A nanobody against the KfrA N-terminal DNA-binding domain-containing protein of Roseateles

We start with a nanobody of 115 residues that lays its CDR3 along a loop of the target and against the helices on either side, with CDR2 and the framework lending support. The target is a KfrA N-terminal DNA-binding domain-containing protein from Roseateles, possibly just one domain of it. All structures and outcomes here are computed, and none has been measured.

Here is the target: MKPSKLRQLLAARTPAAPTPPPGPEQNARALIAAIDAGGIPLHPAKVNQIARELGLEVSRDDPVEATIARIRTRLAA

And here is the starting nanobody: QLQLVESGGGLVQAGGSMRLSCAASRNFDDGSMGWHRQAPGKQRELVAKIVDERTYYADSVKGRFTISRDNTKNTVYLQMNSLKVEDTAVYYCAAGNSYGVLVYWGQGTQVTVSS

Numbering runs sequentially along each chain, without an antibody scheme. In CDR3, G100 and L102 form backbone hydrogen bonds with the target loop, at L42 and H43 and at I40, respectively. Between them, V101 nestles against helix and loop, while Y99 reaches target N27, A30 and I50. From CDR2, K49 hydrogen-bonds to the backbone of target L42, and V51 and D52 meet target H43. Framework W105 rests on target I40. This design is our first running best.

1. We begin with Y99->F, at a tyrosine that hydrogen-bonds to target N27 and lies against A30 and I50. Introduce this replacement and what you get is an improvement in predicted binding, so we carry it forward. The phenylalanine gives up the hydrogen bond, keeps those neighbours and adds target L31, while binder D30 comes against target K46. The ring's nonpolar contact seems to matter more than the hydroxyl.

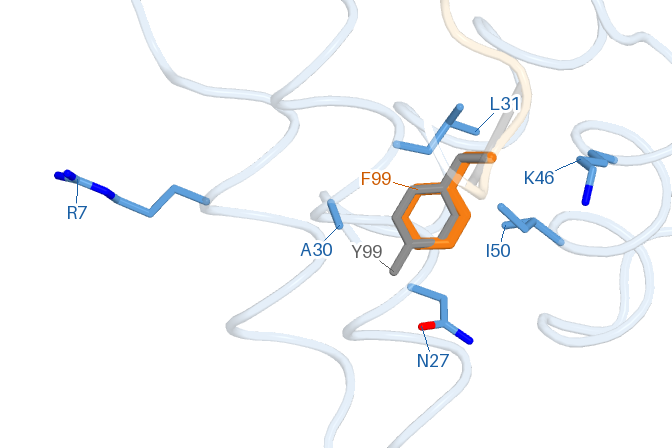
Y99->F beside target N27, A30, L31 and I50, with the old side chain gray, the new one orange and target residues blue. Here and below, any dashes link polar atoms that lie close in one sampled model; only those that persist from model to model count as bonds in the text.

2. Next comes D30->E/L102->P. D30, in CDR1, touches target K46, and L102 contacts target I40 and L42 while bonding to the I40 backbone. Relative to the running best, the pair makes a far poorer predicted binder. The variant finds no reliable placement. Proline lacks an amide hydrogen and could disrupt the backbone pairing, though this round cannot separate the two replacements.

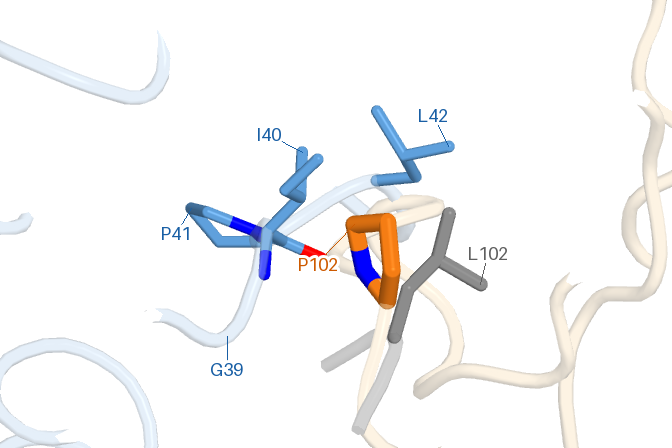
L102->P, overlaid on the earlier pose, beside target G39, I40, P41 and L42.

3. Now take V103->H, at a CDR3 valine that only grazes target A34 and G39. The computed binding call is a large loss. The nanobody no longer has a convincing position on the target. Such light contacts do not readily explain this; perhaps the valine helps shape CDR3, or a larger, more polar ring does not fit.

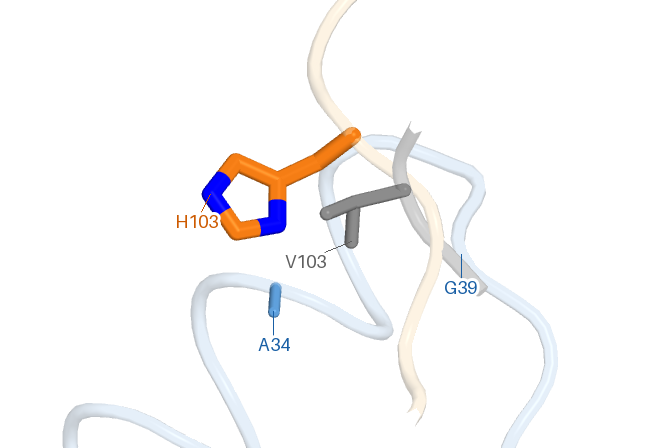
V103->H near target A34 and G39.

4. F99->H/V103->S changes that same valine, along with the ring lying against target N27, A30, L31 and I50. Introduce both and you get a steep decline in predicted binding. No dependable complex emerges. Both positions become more polar, which may cost hydrophobic contact, but either replacement could be responsible.

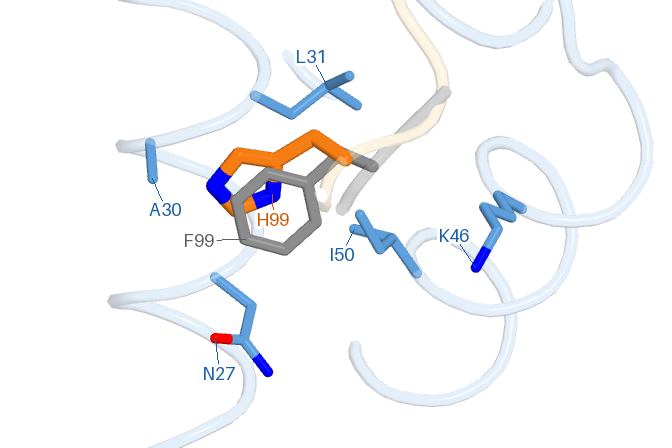
F99->H, overlaid on the earlier pose, among target N27, A30, L31 and I50.

5. With L102->E, we change only the leucine that sits against target I40 and L42. Compared with the running best, this nanobody is expected to bind far more poorly. Its placement is uncertain. Glutamate can still make the backbone hydrogen bond, so the likely trouble is a charge pressed against two hydrophobic side chains.

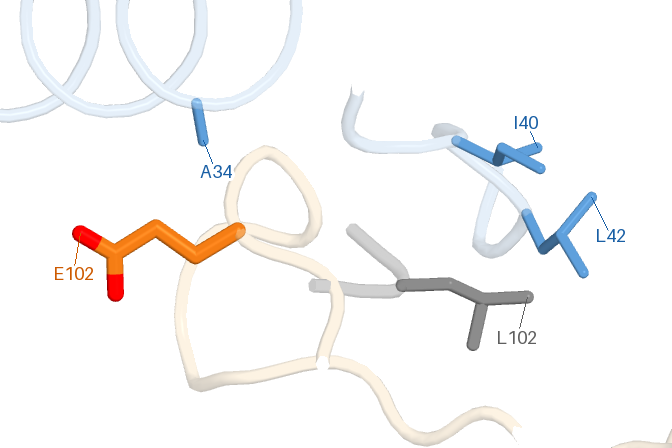
L102->E, overlaid on the earlier pose, near target A34, I40 and L42.

6. Consider V51->D/F99->W. V51 leans on target H43, and F99 occupies the helical patch around target A30 and I50. The predicted call for this pair is a heavy loss. There is no trustworthy arrangement to inspect. Tryptophan may be too bulky for the patch, or aspartate too costly to shield from water, and we cannot tell which.

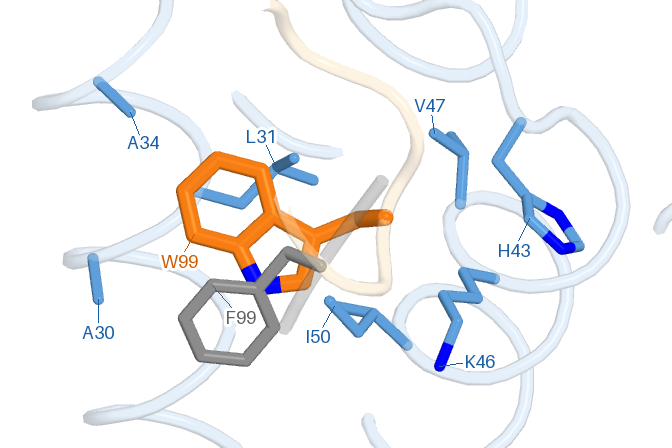
F99->W, overlaid on the earlier pose, among target A30, L31, K46 and I50.

7. Now we try Y56->D/F99->Y. Y56, in CDR2, has no lasting contact with the target, while F99 touches target N27, A30, L31 and I50. Make these replacements and predicted binding improves, giving a new running best. Y99 regains its hydrogen bond to target N27 and loses L31. This design differs from the start only by D56, so that replacement appears to help. Yet D56 makes no steady contact either, and the interface leaves the benefit unexplained.

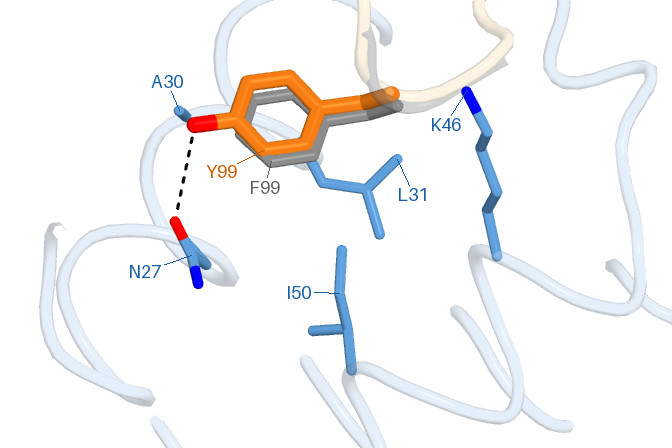
F99->Y beside target N27, A30, L31 and I50.

8. V101->W takes us to the middle of the site, where the valine is surrounded by target A34, I35, G39, I40 and P41. Relative to the running best, it makes a much poorer binder in the prediction. The complex is no longer well defined. A hollow that suits valine probably has no room for tryptophan's double ring.

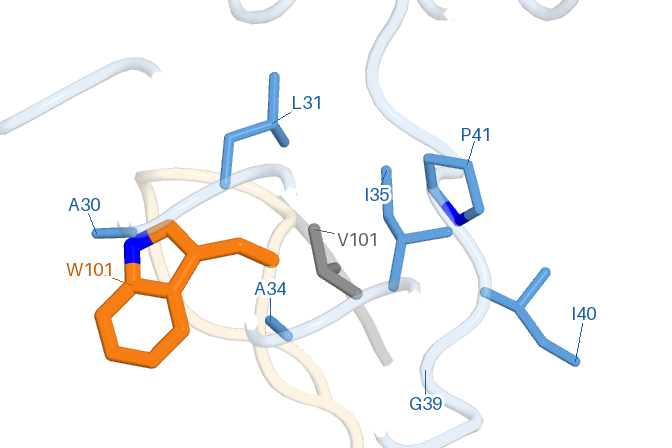
V101->W, overlaid on the earlier pose, among target A34, I35, G39, I40 and P41.

9. N97->D alters a CDR3 asparagine that just brushes target A34. The binding call, as computed, is a large loss. The variant cannot be placed with confidence. The two side chains are nearly the same size, so we might suspect the new charge or the loss of a hydrogen-bond donor that supports the loop. The target contact alone tells us little.

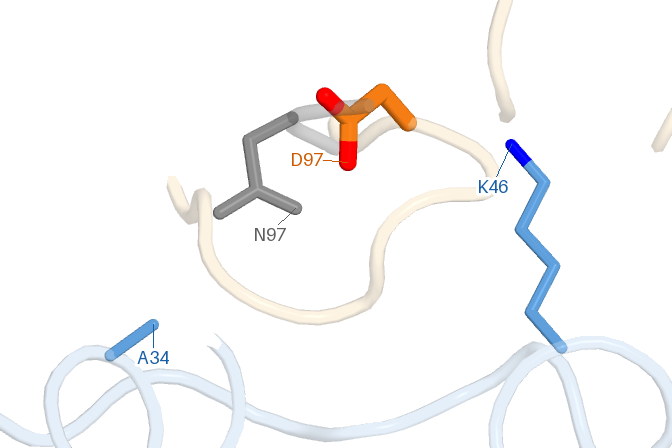
N97->D, overlaid on the earlier pose, near target A34 and K46.

10. S98->R/G100->N changes two residues that bond through their backbones, S98 to target K46 and G100 to target L42. Introduce them and what you get is a sharp decline in modelled binding. No clear binding geometry remains. Arginine could be repelled by the target lysine, and asparagine could crowd the glycine's position, but neither is tested alone.

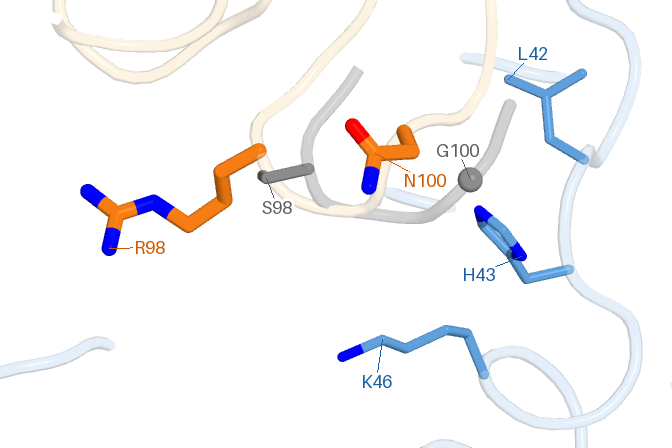
S98->R/G100->N beside target L42, H43 and K46.

11. With Y99->T, we return to the tyrosine that bonds to target N27 and covers A30 and I50. Against the running best, the result is predicted to be a far poorer binder. It has no reliable seat on the target. Threonine offers a hydroxyl too, but it is probably too short to fill the space the ring occupies.

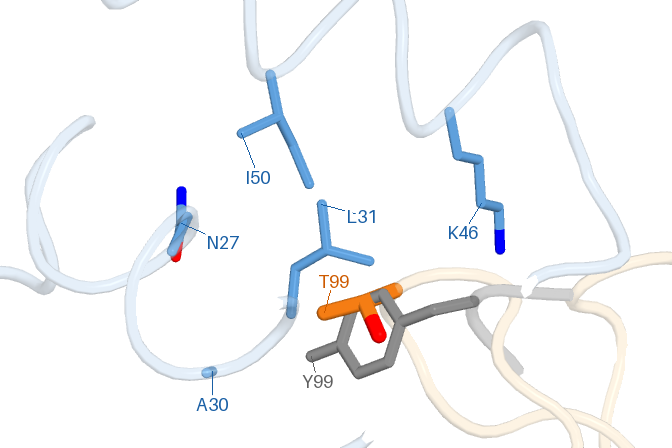
Y99->T among target N27, A30, L31 and I50.

12. S32->G/Y99->F changes that tyrosine together with a CDR1 serine in faint contact with target H43. The predicted call is essentially no change, and the running best keeps S32 and Y99. G32 skims target L42 and H43, while F99 touches target N27, A30 and I50 without the hydrogen bond. This time it does not add target L31. Either six-membered ring seems acceptable, although the two replacements could be offsetting each other.

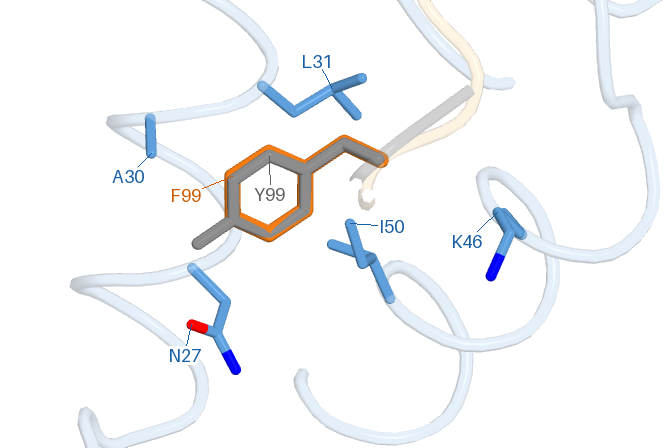
Y99->F beside target N27, A30, L31 and I50.

13. S32->G/V51->I pairs the same serine replacement with one at the valine resting on target H43. Introduce these and you get better predicted binding, so both go forward. I51 reaches target L42 as well as H43, G32 has no steady contact, and binder D52 loses its hydrogen bond to target H43. Isoleucine's extra carbon may improve the fit, but the gain belongs to the pair.

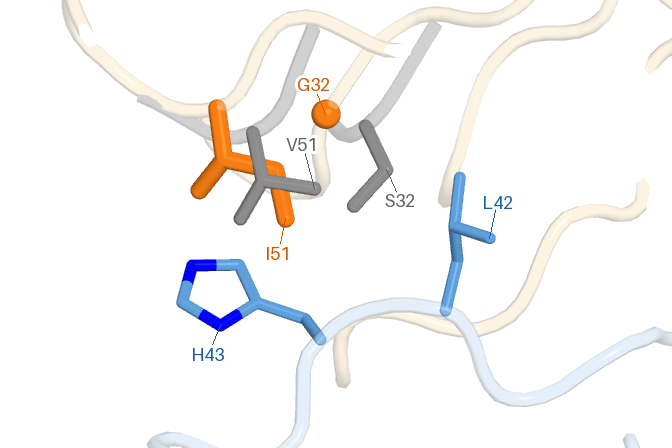
S32->G/V51->I near target L42 and H43.

14. In CDR1 we try D30->E/G31->P. D30 now forms a salt bridge with target K46, and G31 lightly touches target H43 and K46. Relative to the running best, the pair gives a much poorer predicted binder. Its position on the target is unresolved. Glutamate keeps the charge but changes the reach, and proline restricts a flexible backbone; either might disturb this loop.

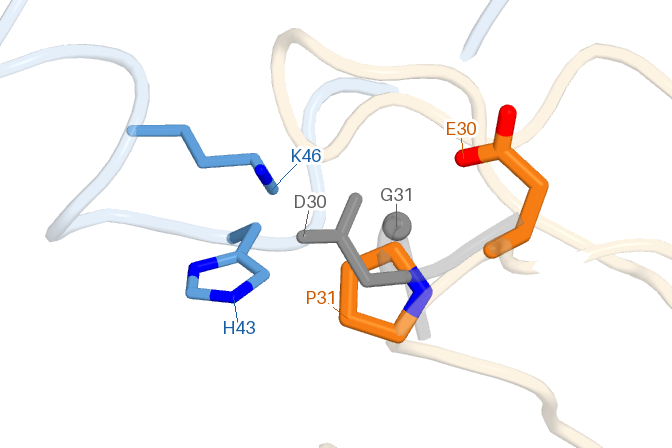
D30->E/G31->P, overlaid on the earlier pose, near target H43 and K46.

15. L102->W replaces the leucine that touches target I40 and L42 and pairs with the I40 backbone. The computed binding call is a gain, and this becomes the running best. W102 keeps the backbone bond and lies against target L42, though no longer against the I40 side chain. Binder K49 loses its packing against target L42, and Y99 its hydrogen bond to target N27. A broad ring may cover L42 well enough to outweigh those losses.

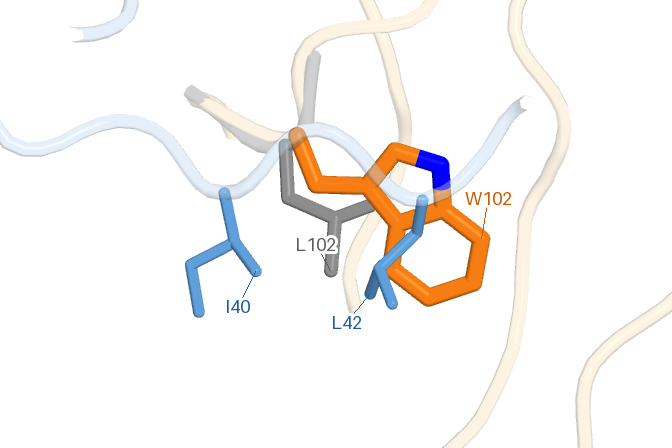
L102->W beside target I40 and L42.

16. W102->S exchanges that tryptophan, which covers target L42 and bonds to I40, for serine. Make the replacement and you get a large decline in expected binding. Serine retains the backbone bond, adds another hydrogen bond to the target I40 backbone, and touches I40 and L42. Binder H36 meets target I40, and Y99 bonds to target N27 again. However, binder L46 loses target L42, and Y99 loses target L31. The added hydrogen bonds apparently cannot make up for lost hydrophobic bulk.

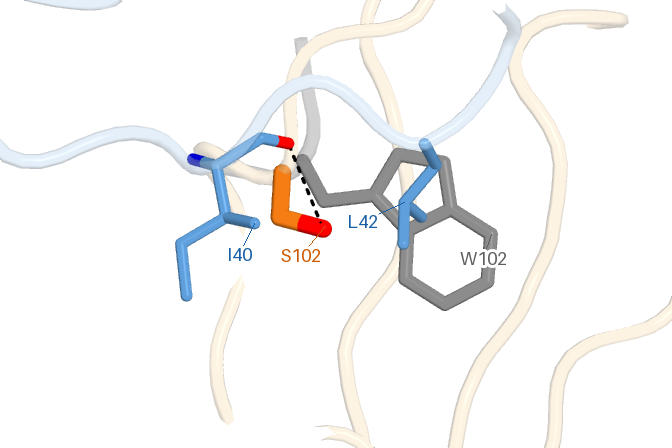
W102->S beside target I40 and L42.

17. G100->V adds a side chain where the binder's backbone pairs with target L42 and H43. Relative to the running best, it makes the nanobody a far poorer predicted binder. No credible bound arrangement is found. This close approach probably needs glycine's small size or backbone freedom, which would also fit the asparagine variant in round 10.

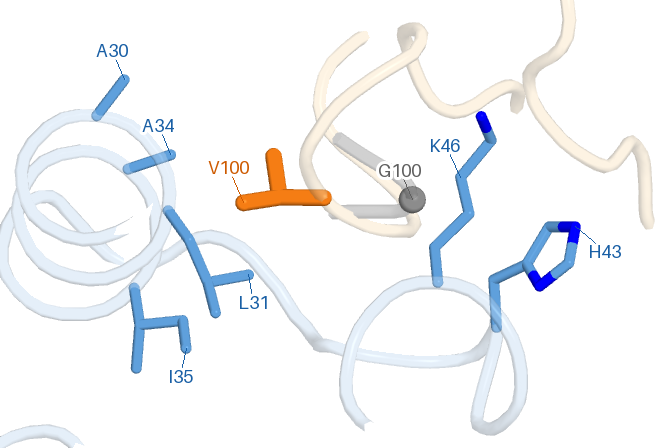
G100->V, overlaid on the earlier pose, near target L31, A34, H43 and K46.

The best design overall is therefore the one from round 15, carrying S32->G/V51->I/Y56->D/L102->W. It is predicted to bind far better than the start, and its interface is modelled with confidence.

Here is its sequence: QLQLVESGGGLVQAGGSMRLSCAASRNFDDGGMGWHRQAPGKQRELVAKIIDERTDYADSVKGRFTISRDNTKNTVYLQMNSLKVEDTAVYYCAAGNSYGVWVYWGQGTQVTVSS

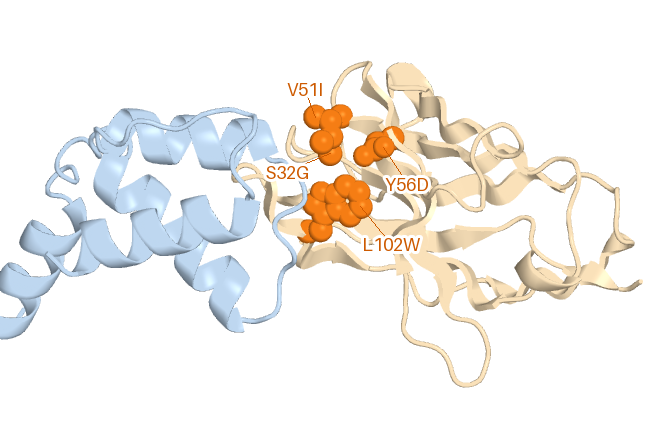
The whole final complex, with the target pale blue, the binder pale orange and the side chains that differ from the start as orange spheres.

So what does this target want from a binder? The predictions favor a CDR3 that pairs its backbone with target I40, L42 and H43 and surrounds that pairing with well-fitted nonpolar side chains. On the binder, that means tyrosine or phenylalanine at 99, glycine at 100, a compact valine at 101 and a large hydrophobic residue at 102, with tryptophan ahead of leucine.

Around that core, the favored design sets D30 and the S98 backbone against target K46, and uses L46, K49, I51 and W105 to hold the target loop. Binder I51 is favored together with G32, and D56 helps without a steady contact.

The predictions argue against a charged or small polar residue at binder position 102, a short side chain at 99, and added bulk at 100 or 101. They also favor keeping binder N97 and V103, where a single replacement can be very costly even though these residues hardly meet the target.